# Mutations in an antibody Fv modelled against a Cytophagales transposase

The target was a transposase from Cytophagales, possibly a single domain of it.

Target sequence: MFDGASFPKALDEQTFESWLENGRHSRIPFNFLLILWDDIEGEYEPVYVSEREEIHKYDRYTNTPGRQLLVAAYDLYSESRLV

Starting Fv, with each chain numbered sequentially: VH: EVQLVQSGPELKKPGASVKVSCKASGYTAVTYRMNWVRQAPGQGLEWMGWIDIFTGEPTYADDFKGRFVFSLDTSVSTAYLQISSLKAEDTAVYYCERRELTDNWGQGTLVTVSS VL: DIQVTQSPSSLSASVGDRVTITCITSTDAGLGLNWYQQKPGKVPKLLISGASTLEPGVPSRFSGSGSGTDFTLTISSLQPEDVATYYCLQRKKGRLTFGQGTKVEIK

Predicted structure:
């Protein structure tokens, strides 16, 4: 279940729900929503992936200055948090 | 292995219109921004703006507000750049670009505008 | 608006030379400065993101430094395959601004 307050730089629920809707209504059969933090822009960014193993590709840049940081990953339909 | 494949070169007369396509293939991950970048012959890179590939909402650089229109065809995962009222100074290579884990550039589309 | 000025516009150096390219932004970029390489007839390639972070597969002779408004790309020992035009790019508030480019040649 989404908990915006658990994000270090809060993420509002309306934005999160719009990202879920965008992924669910895509012609591409995505299964996961990733939430990245863009340290340059000071904002969260969504990324959609189809395969669970793709999530780990975004984990490799954690703690690298000037790169996006993987903050969370969700199952797009159940909303279960995986990261 | 995301690939961006653009439409072929165009030869146009002043006053005509052109529509450049950029199709994304090999999808395993997608960010929401597709950038358009222009490079006139012998010149540098120039950012034109981006389009949100989920909502279709464009953002234009100041110099590209007007004759330049970004759009999507959601049914075929394709972004478009349309240029109306073509001028000779629109002659350039037009790139689409998207960055995720690595940067991905389309191969470029040469648009030539001549009398 | 945002202006990004590269210097020099071109340079010629020998194999093995240390090459330095400078990028100055009109507004504070923080760490939001990227460096691209474009070889003749090829698409641009990202070398460095976040001012100093080397992209995967990029040779370690490339390095970036700086923050704020003054940024530097350094090639510690120029190689023949480094003949290209180099661009800095400032990213701020969703906008991207390229420098005018620096053409690097071998003497």

All structures and effects described here came from computational prediction, and none was confirmed by experiment.

## CDR-H1 and the target's Y58

Heavy A29M lengthened a small CDR-H1 side chain that rested against Y58, on a target helix. The mutant was expected to bind more weakly than the starting Fv, which remained the working design. No reliable placement emerged for the methionine. The space beside the tyrosine ring may have suited a methyl group better than a long, flexible chain.

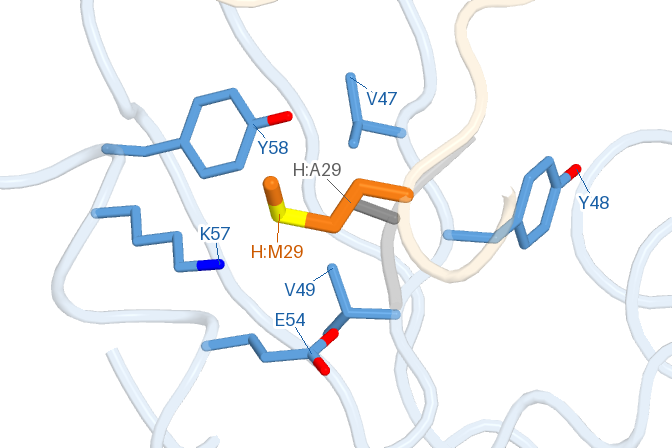
Heavy A29M near target V47, Y48, V49, E54, K57 and Y58, with the old side chain in gray, the new one in orange and target residues in blue. Each close-up shows one of several predicted models, with close polar atoms joined by dashes; only those that persist from model to model count as bonds in the text.

Heavy A29P replaced the same alanine, and its contact with target Y58, with proline. The predicted effect on binding was strongly unfavorable, and the complex could not be modelled with confidence. Proline restricts the backbone and may have distorted the loop just before heavy V30, whose main chain hydrogen-bonded to that of target Y48.

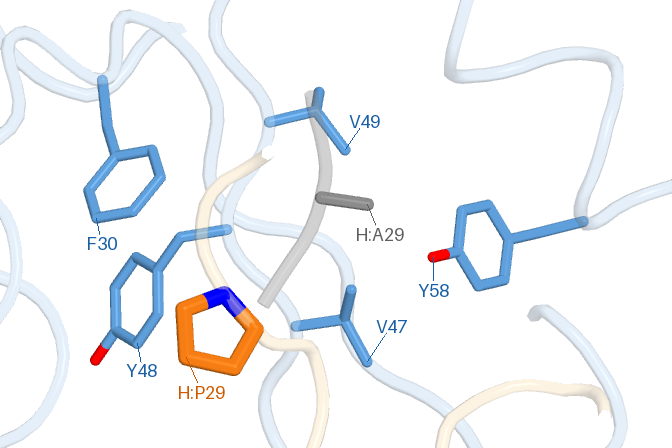
Heavy A29P laid onto the earlier design's pose, with target F30, V47, Y48, V49 and Y58.

## The CDR3 loops

Heavy L101Y altered a CDR-H3 leucine that lay against target K57, Y58 and Y61. Its computed effect on binding was negligible, and leucine was retained. The tyrosine kept K57 and reached R60 but left both aromatic residues. Elsewhere, light S49 gained a hydrogen bond to target R67, while light R91 stopped packing against target E41. These gains and losses may have roughly cancelled.

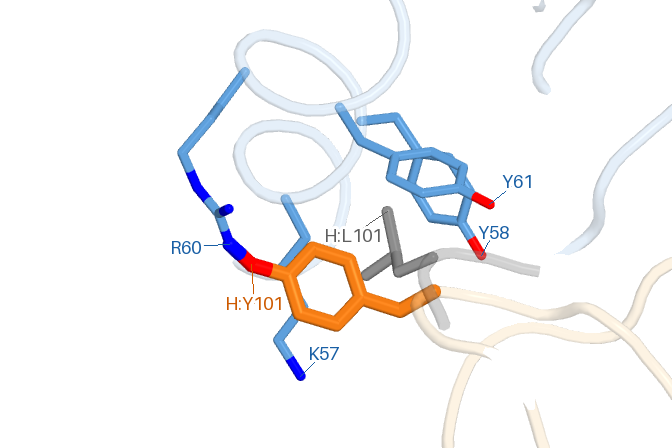
Heavy L101Y with target K57, Y58, R60 and Y61.

Light K93R exchanged one basic residue for another in CDR-L3, where the lysine's backbone hydrogen-bonded to target E41. Predicted binding was on par with the working design, which stayed unchanged. Arginine made the same bond, as befits a contact that does not use the side chain. Light L31 and S49 gained contacts with target P65 and R67, respectively, while heavy T28 and F54 lost theirs with target E54 and F30.

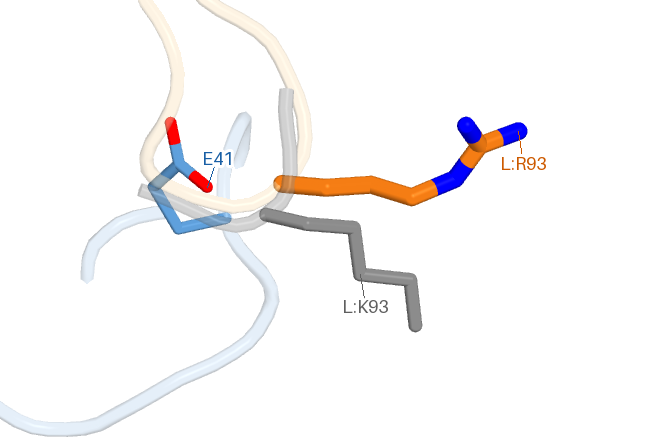
Light K93R with target E41.

Heavy E100R reversed the charge of a CDR-H3 glutamate that hydrogen-bonded to target Y58. One would expect this mutant, from the model, to bind less tightly, and it was set aside. Its pose was too uncertain to read. A long cationic side chain may have been awkward next to heavy R99, which already lay close to target R67.

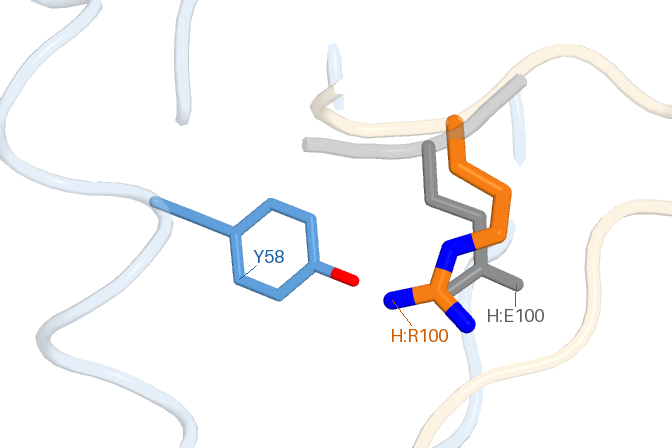
Heavy E100R with target Y58.

## Around target D38 to E43

Heavy R33Y removed a CDR-H1 arginine that formed a salt bridge with E43, on a target strand. The mutation was predicted to be highly unfavorable for binding, and no dependable pose was found. Tyrosine can donate a hydrogen bond but has no positive charge, so loss of the ion pair was a likely cause.

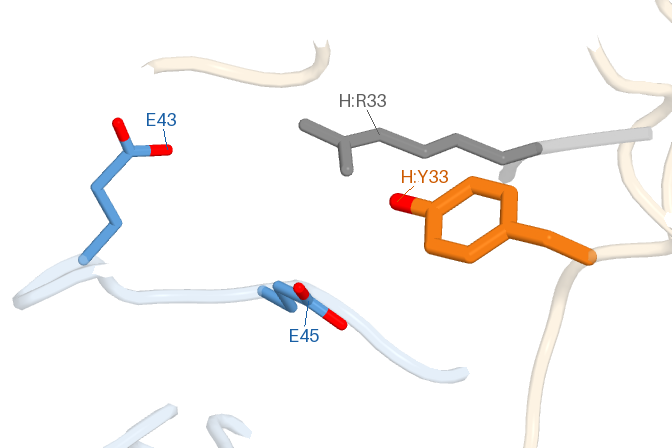
Heavy R33Y with target E43 and E45.

Light G32L added a side chain to a CDR-L1 glycine that only grazed target I40. The model indicated a large loss of binding and gave no trustworthy placement. Although a leucine beside an isoleucine might appear to offer hydrophobic contact, there may have been no room for it, or the loop may have needed the backbone freedom of glycine.

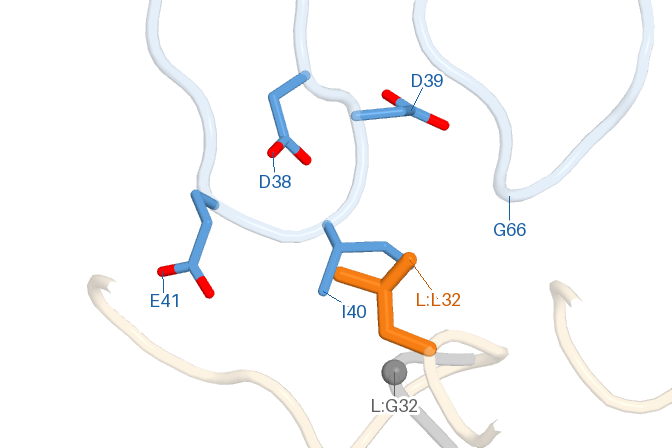
Light G32L laid onto the earlier design's pose, with target D38, D39, I40, E41 and G66.

## The heavy chain at the target's aromatic residues

Heavy E100G deleted the side chain that hydrogen-bonded to target Y58. Binding was predicted to be about equal to that of the working design, and the glutamate was kept. Glycine only brushed Y58, and heavy F54 lost contact with target F30. The hydrogen bond thus seemed to contribute little, and the earlier cost of arginine probably came from what it added.

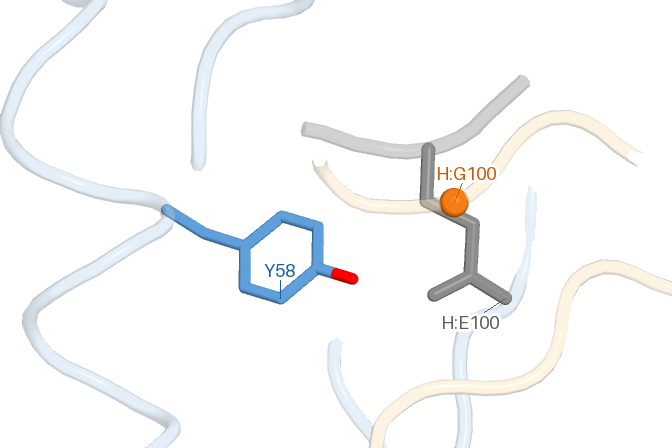
Heavy E100G with target Y58.

Heavy F54Y added a hydroxyl to the CDR-H2 ring that nestled against target N22, F30 and Y48. The mutant was expected to hold the target less tightly, and its position could not be established. In this largely aromatic site, the hydroxyl may have been crowded or buried without a hydrogen-bonding partner.

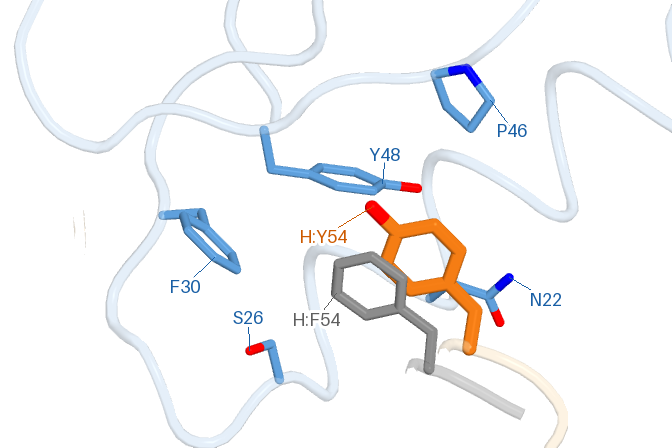
Heavy F54Y with target N22, S26, F30, P46 and Y48.

Heavy V30Y enlarged the CDR-H1 valine that touched target F30 and paired, backbone to backbone, with target Y48. The predicted effect was unfavorable, again without a well-defined pose. Main-chain pairing requires a close approach, which a bulky ring could have obstructed.

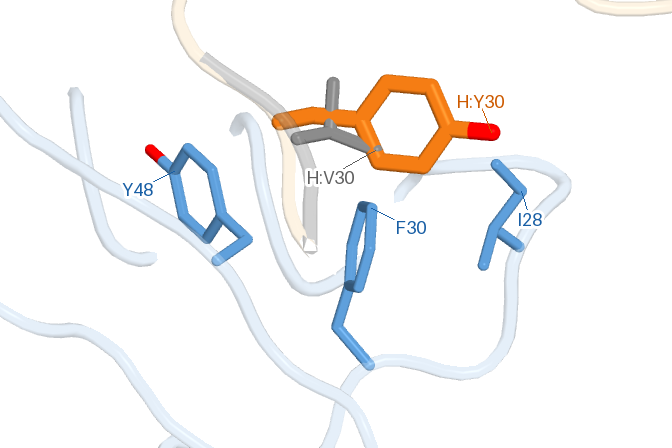
Heavy V30Y with target I28, F30 and Y48.

## The light chain at the target's loops

Light S49L changed a framework serine just before CDR-L2 that made only marginal contact with target R67. Its computed effect on binding was favorable, and the mutant became the working design. Leucine packed against both G66 and R67. It probably filled spare room with nonpolar surface, which can lie well against an exposed glycine backbone and the aliphatic stem of an arginine.

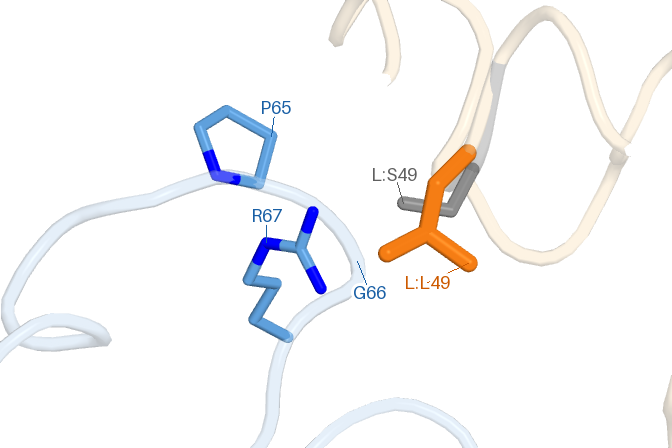
Light S49L with target P65, G66 and R67.

Light R91M neutralized a CDR-L3 arginine that formed salt bridges with target D38 and E41 and lay against I40 and E41. Predicted binding was much weaker than for the working design, and no credible pose remained. Methionine retains much of arginine's length, which suggested that nonpolar packing could not replace the charge in this acidic patch.

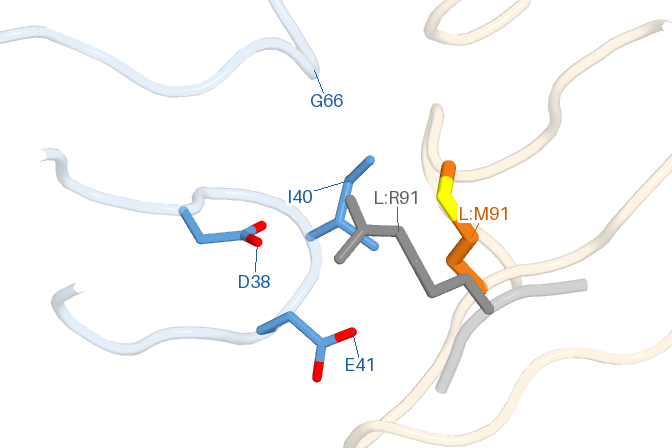
Light R91M with target D38, I40, E41 and G66.

## CDRs of the heavy chain

Heavy E100R was next made in the light S49L background, where the glutamate only skimmed target Y58 and Y61. The mutant was again expected to bind more weakly and was not kept. This time the arginine was seen to pack against Y58 and hydrogen-bond to it. Heavy R99 gained a salt bridge with target D38 and a hydrogen bond to the G66 backbone, and the backbone of heavy L101 bonded to target R67. However, heavy Y27 and A29 lost their packing on target I28 and Y58, and heavy V30 lost its main-chain bond to Y48. CDR-H3 appeared to gain its contacts at the expense of more valuable ones in CDR-H1.

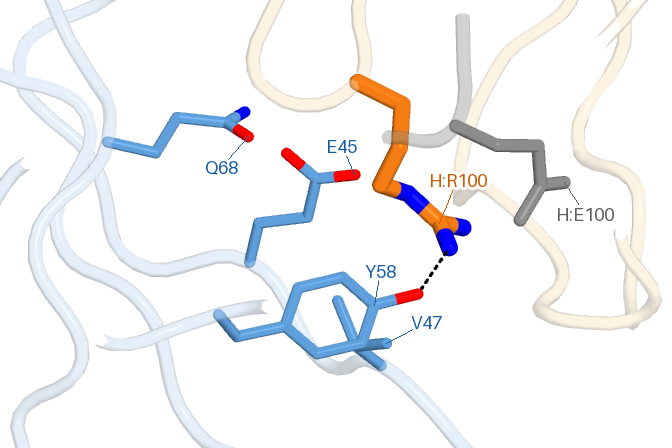
Heavy E100R with target E45, V47, Y58 and Q68.

Heavy R33L put an aliphatic residue in place of the arginine paired with target E43. The predicted effect was severely unfavorable, and the model settled on no clear arrangement. Leucine and tyrosine differ in shape but both lack charge, which strengthened the inference that the salt bridge mattered.

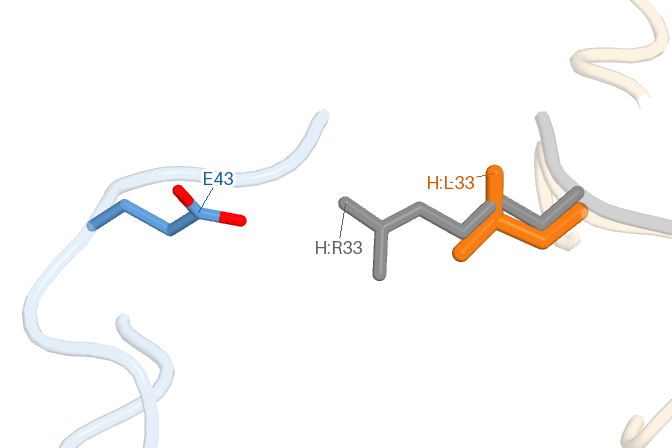
Heavy R33L laid onto the earlier design's pose, with target E43.

Heavy D52N converted an acid to its amide at a CDR-H2 position with no consistent target contact. The computed effect on binding was favorable, and the mutation joined light S49L in the working design. Asparagine made no consistent contact either, although the backbone of heavy L101 gained a hydrogen bond to target R67. Local contacts did not explain the gain. Removing a negative charge opposite an acidic target, or subtly altering the loops, may have helped.

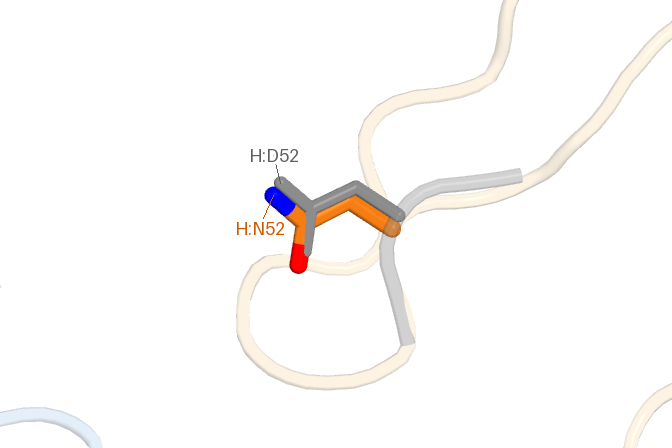
Heavy D52N, with no target residue close enough to be drawn.

## The acidic patch and the region around target P46

Light R91L substituted a branched hydrophobe for the arginine that bridged target D38 and E41 and leaned on I40 and E41. Binding was predicted to be weaker than for the working design, so arginine stayed. Leucine made only glancing contact with I40 and E41, and the salt bridges were gone. As with methionine, the missing charge was the likely cause.

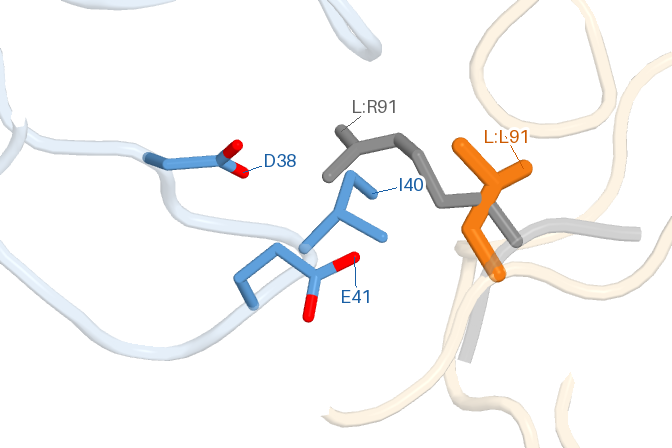
Light R91L with target D38, I40 and E41.

Heavy Y32E replaced a CDR-H1 tyrosine that rested on target E45 and P46. The mutant was expected to bind more tightly and was carried forward as the working design. Glutamate kept the contact with P46 and gave up the one with E45. The ring was evidently dispensable in the model, but the contacts did not explain why an acid was preferred so near the target's own glutamates.

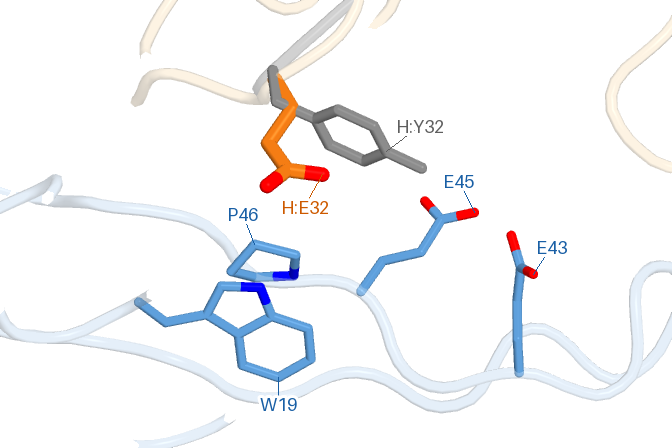
Heavy Y32E with target W19, E43, E45 and P46.

Heavy F54K placed a flexible cation where the phenylalanine met target N22, F30 and Y48. The predicted effect on binding was strongly unfavorable, and phenylalanine was retained. Lysine made only faint contact with N22 and P46. Heavy R99 gained a salt bridge with target D38, but light R91 lost its own, heavy Y27 left target I28, and the backbone bond from heavy L101 to target R67 disappeared. Together with the tyrosine mutant, this suggested that a purely nonpolar ring at this site steadied the wider interface.

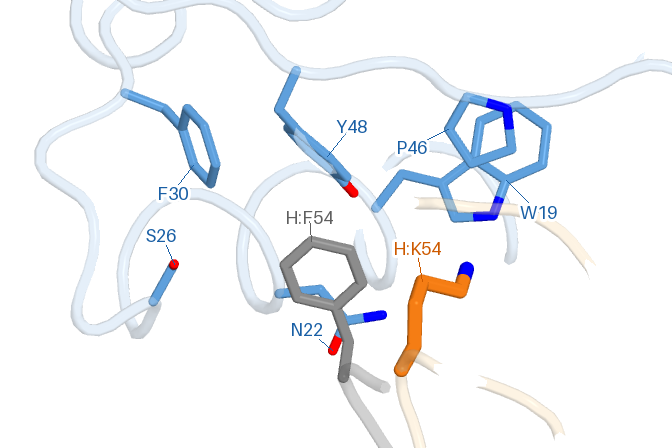
Heavy F54K with target W19, N22, S26, F30, P46 and Y48.

## The assembled interface

The best design combined light S49L with heavy D52N+Y32E. It was predicted to bind far more strongly than the starting Fv, and its interface was modelled with moderate confidence.

Final sequence: VH: EVQLVQSGPELKKPGASVKVSCKASGYTAVTERMNWVRQAPGQGLEWMGWINIFTGEPTYADDFKGRFVFSLDTSVSTAYLQISSLKAEDTAVYYCERRELTDNWGQGTLVTVSS VL: DIQVTQSPSSLSASVGDRVTITCITSTDAGLGLNWYQQKPGKVPKLLILGASTLEPGVPSRFSGSGSGTDFTLTISSLQPEDVATYYCLQRKKGRLTFGQGTKVEIK

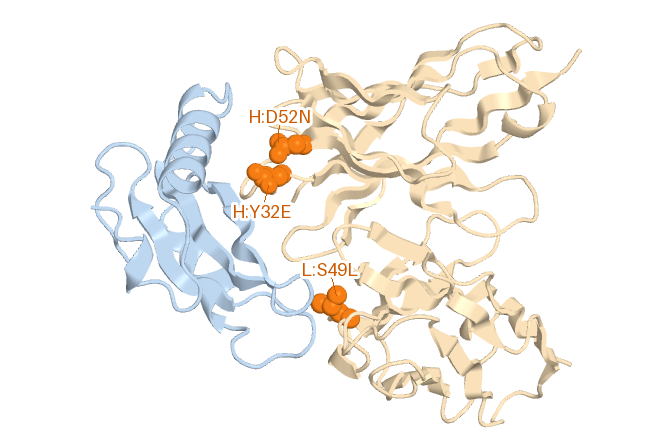
The whole final complex, with the target in pale blue, the binder in pale orange and side chains that differ from the start as orange spheres.

## What the target wants from a binder

The predictions favored positive charge opposite the target's acidic patch, with arginine at heavy 33 facing E43 and at light 91 facing D38 and E41. Every uncharged replacement tried there lowered predicted binding. They also favored phenylalanine at heavy 54, against target N22, F30 and Y48, and compact residues at heavy 29 and 30, where CDR-H1 met Y58 and paired with the Y48 backbone.

Leucine was preferred to serine at light 49, against target G66 and R67, beside the salt bridge from light E55 to R67. Asparagine at heavy 52 and glutamate at heavy 32 were also favored, for less evident reasons. Heavy 101 accepted leucine or tyrosine along the target's K57 helix, light 93 accepted lysine or arginine while its backbone held E41, and heavy 100 accepted glutamate or glycine.

Besides loss of either key arginine, the predictions argued against proline at heavy 29, added bulk at heavy 29, heavy 30 or light 32, a hydroxyl or positive charge at heavy 54, and arginine at heavy 100.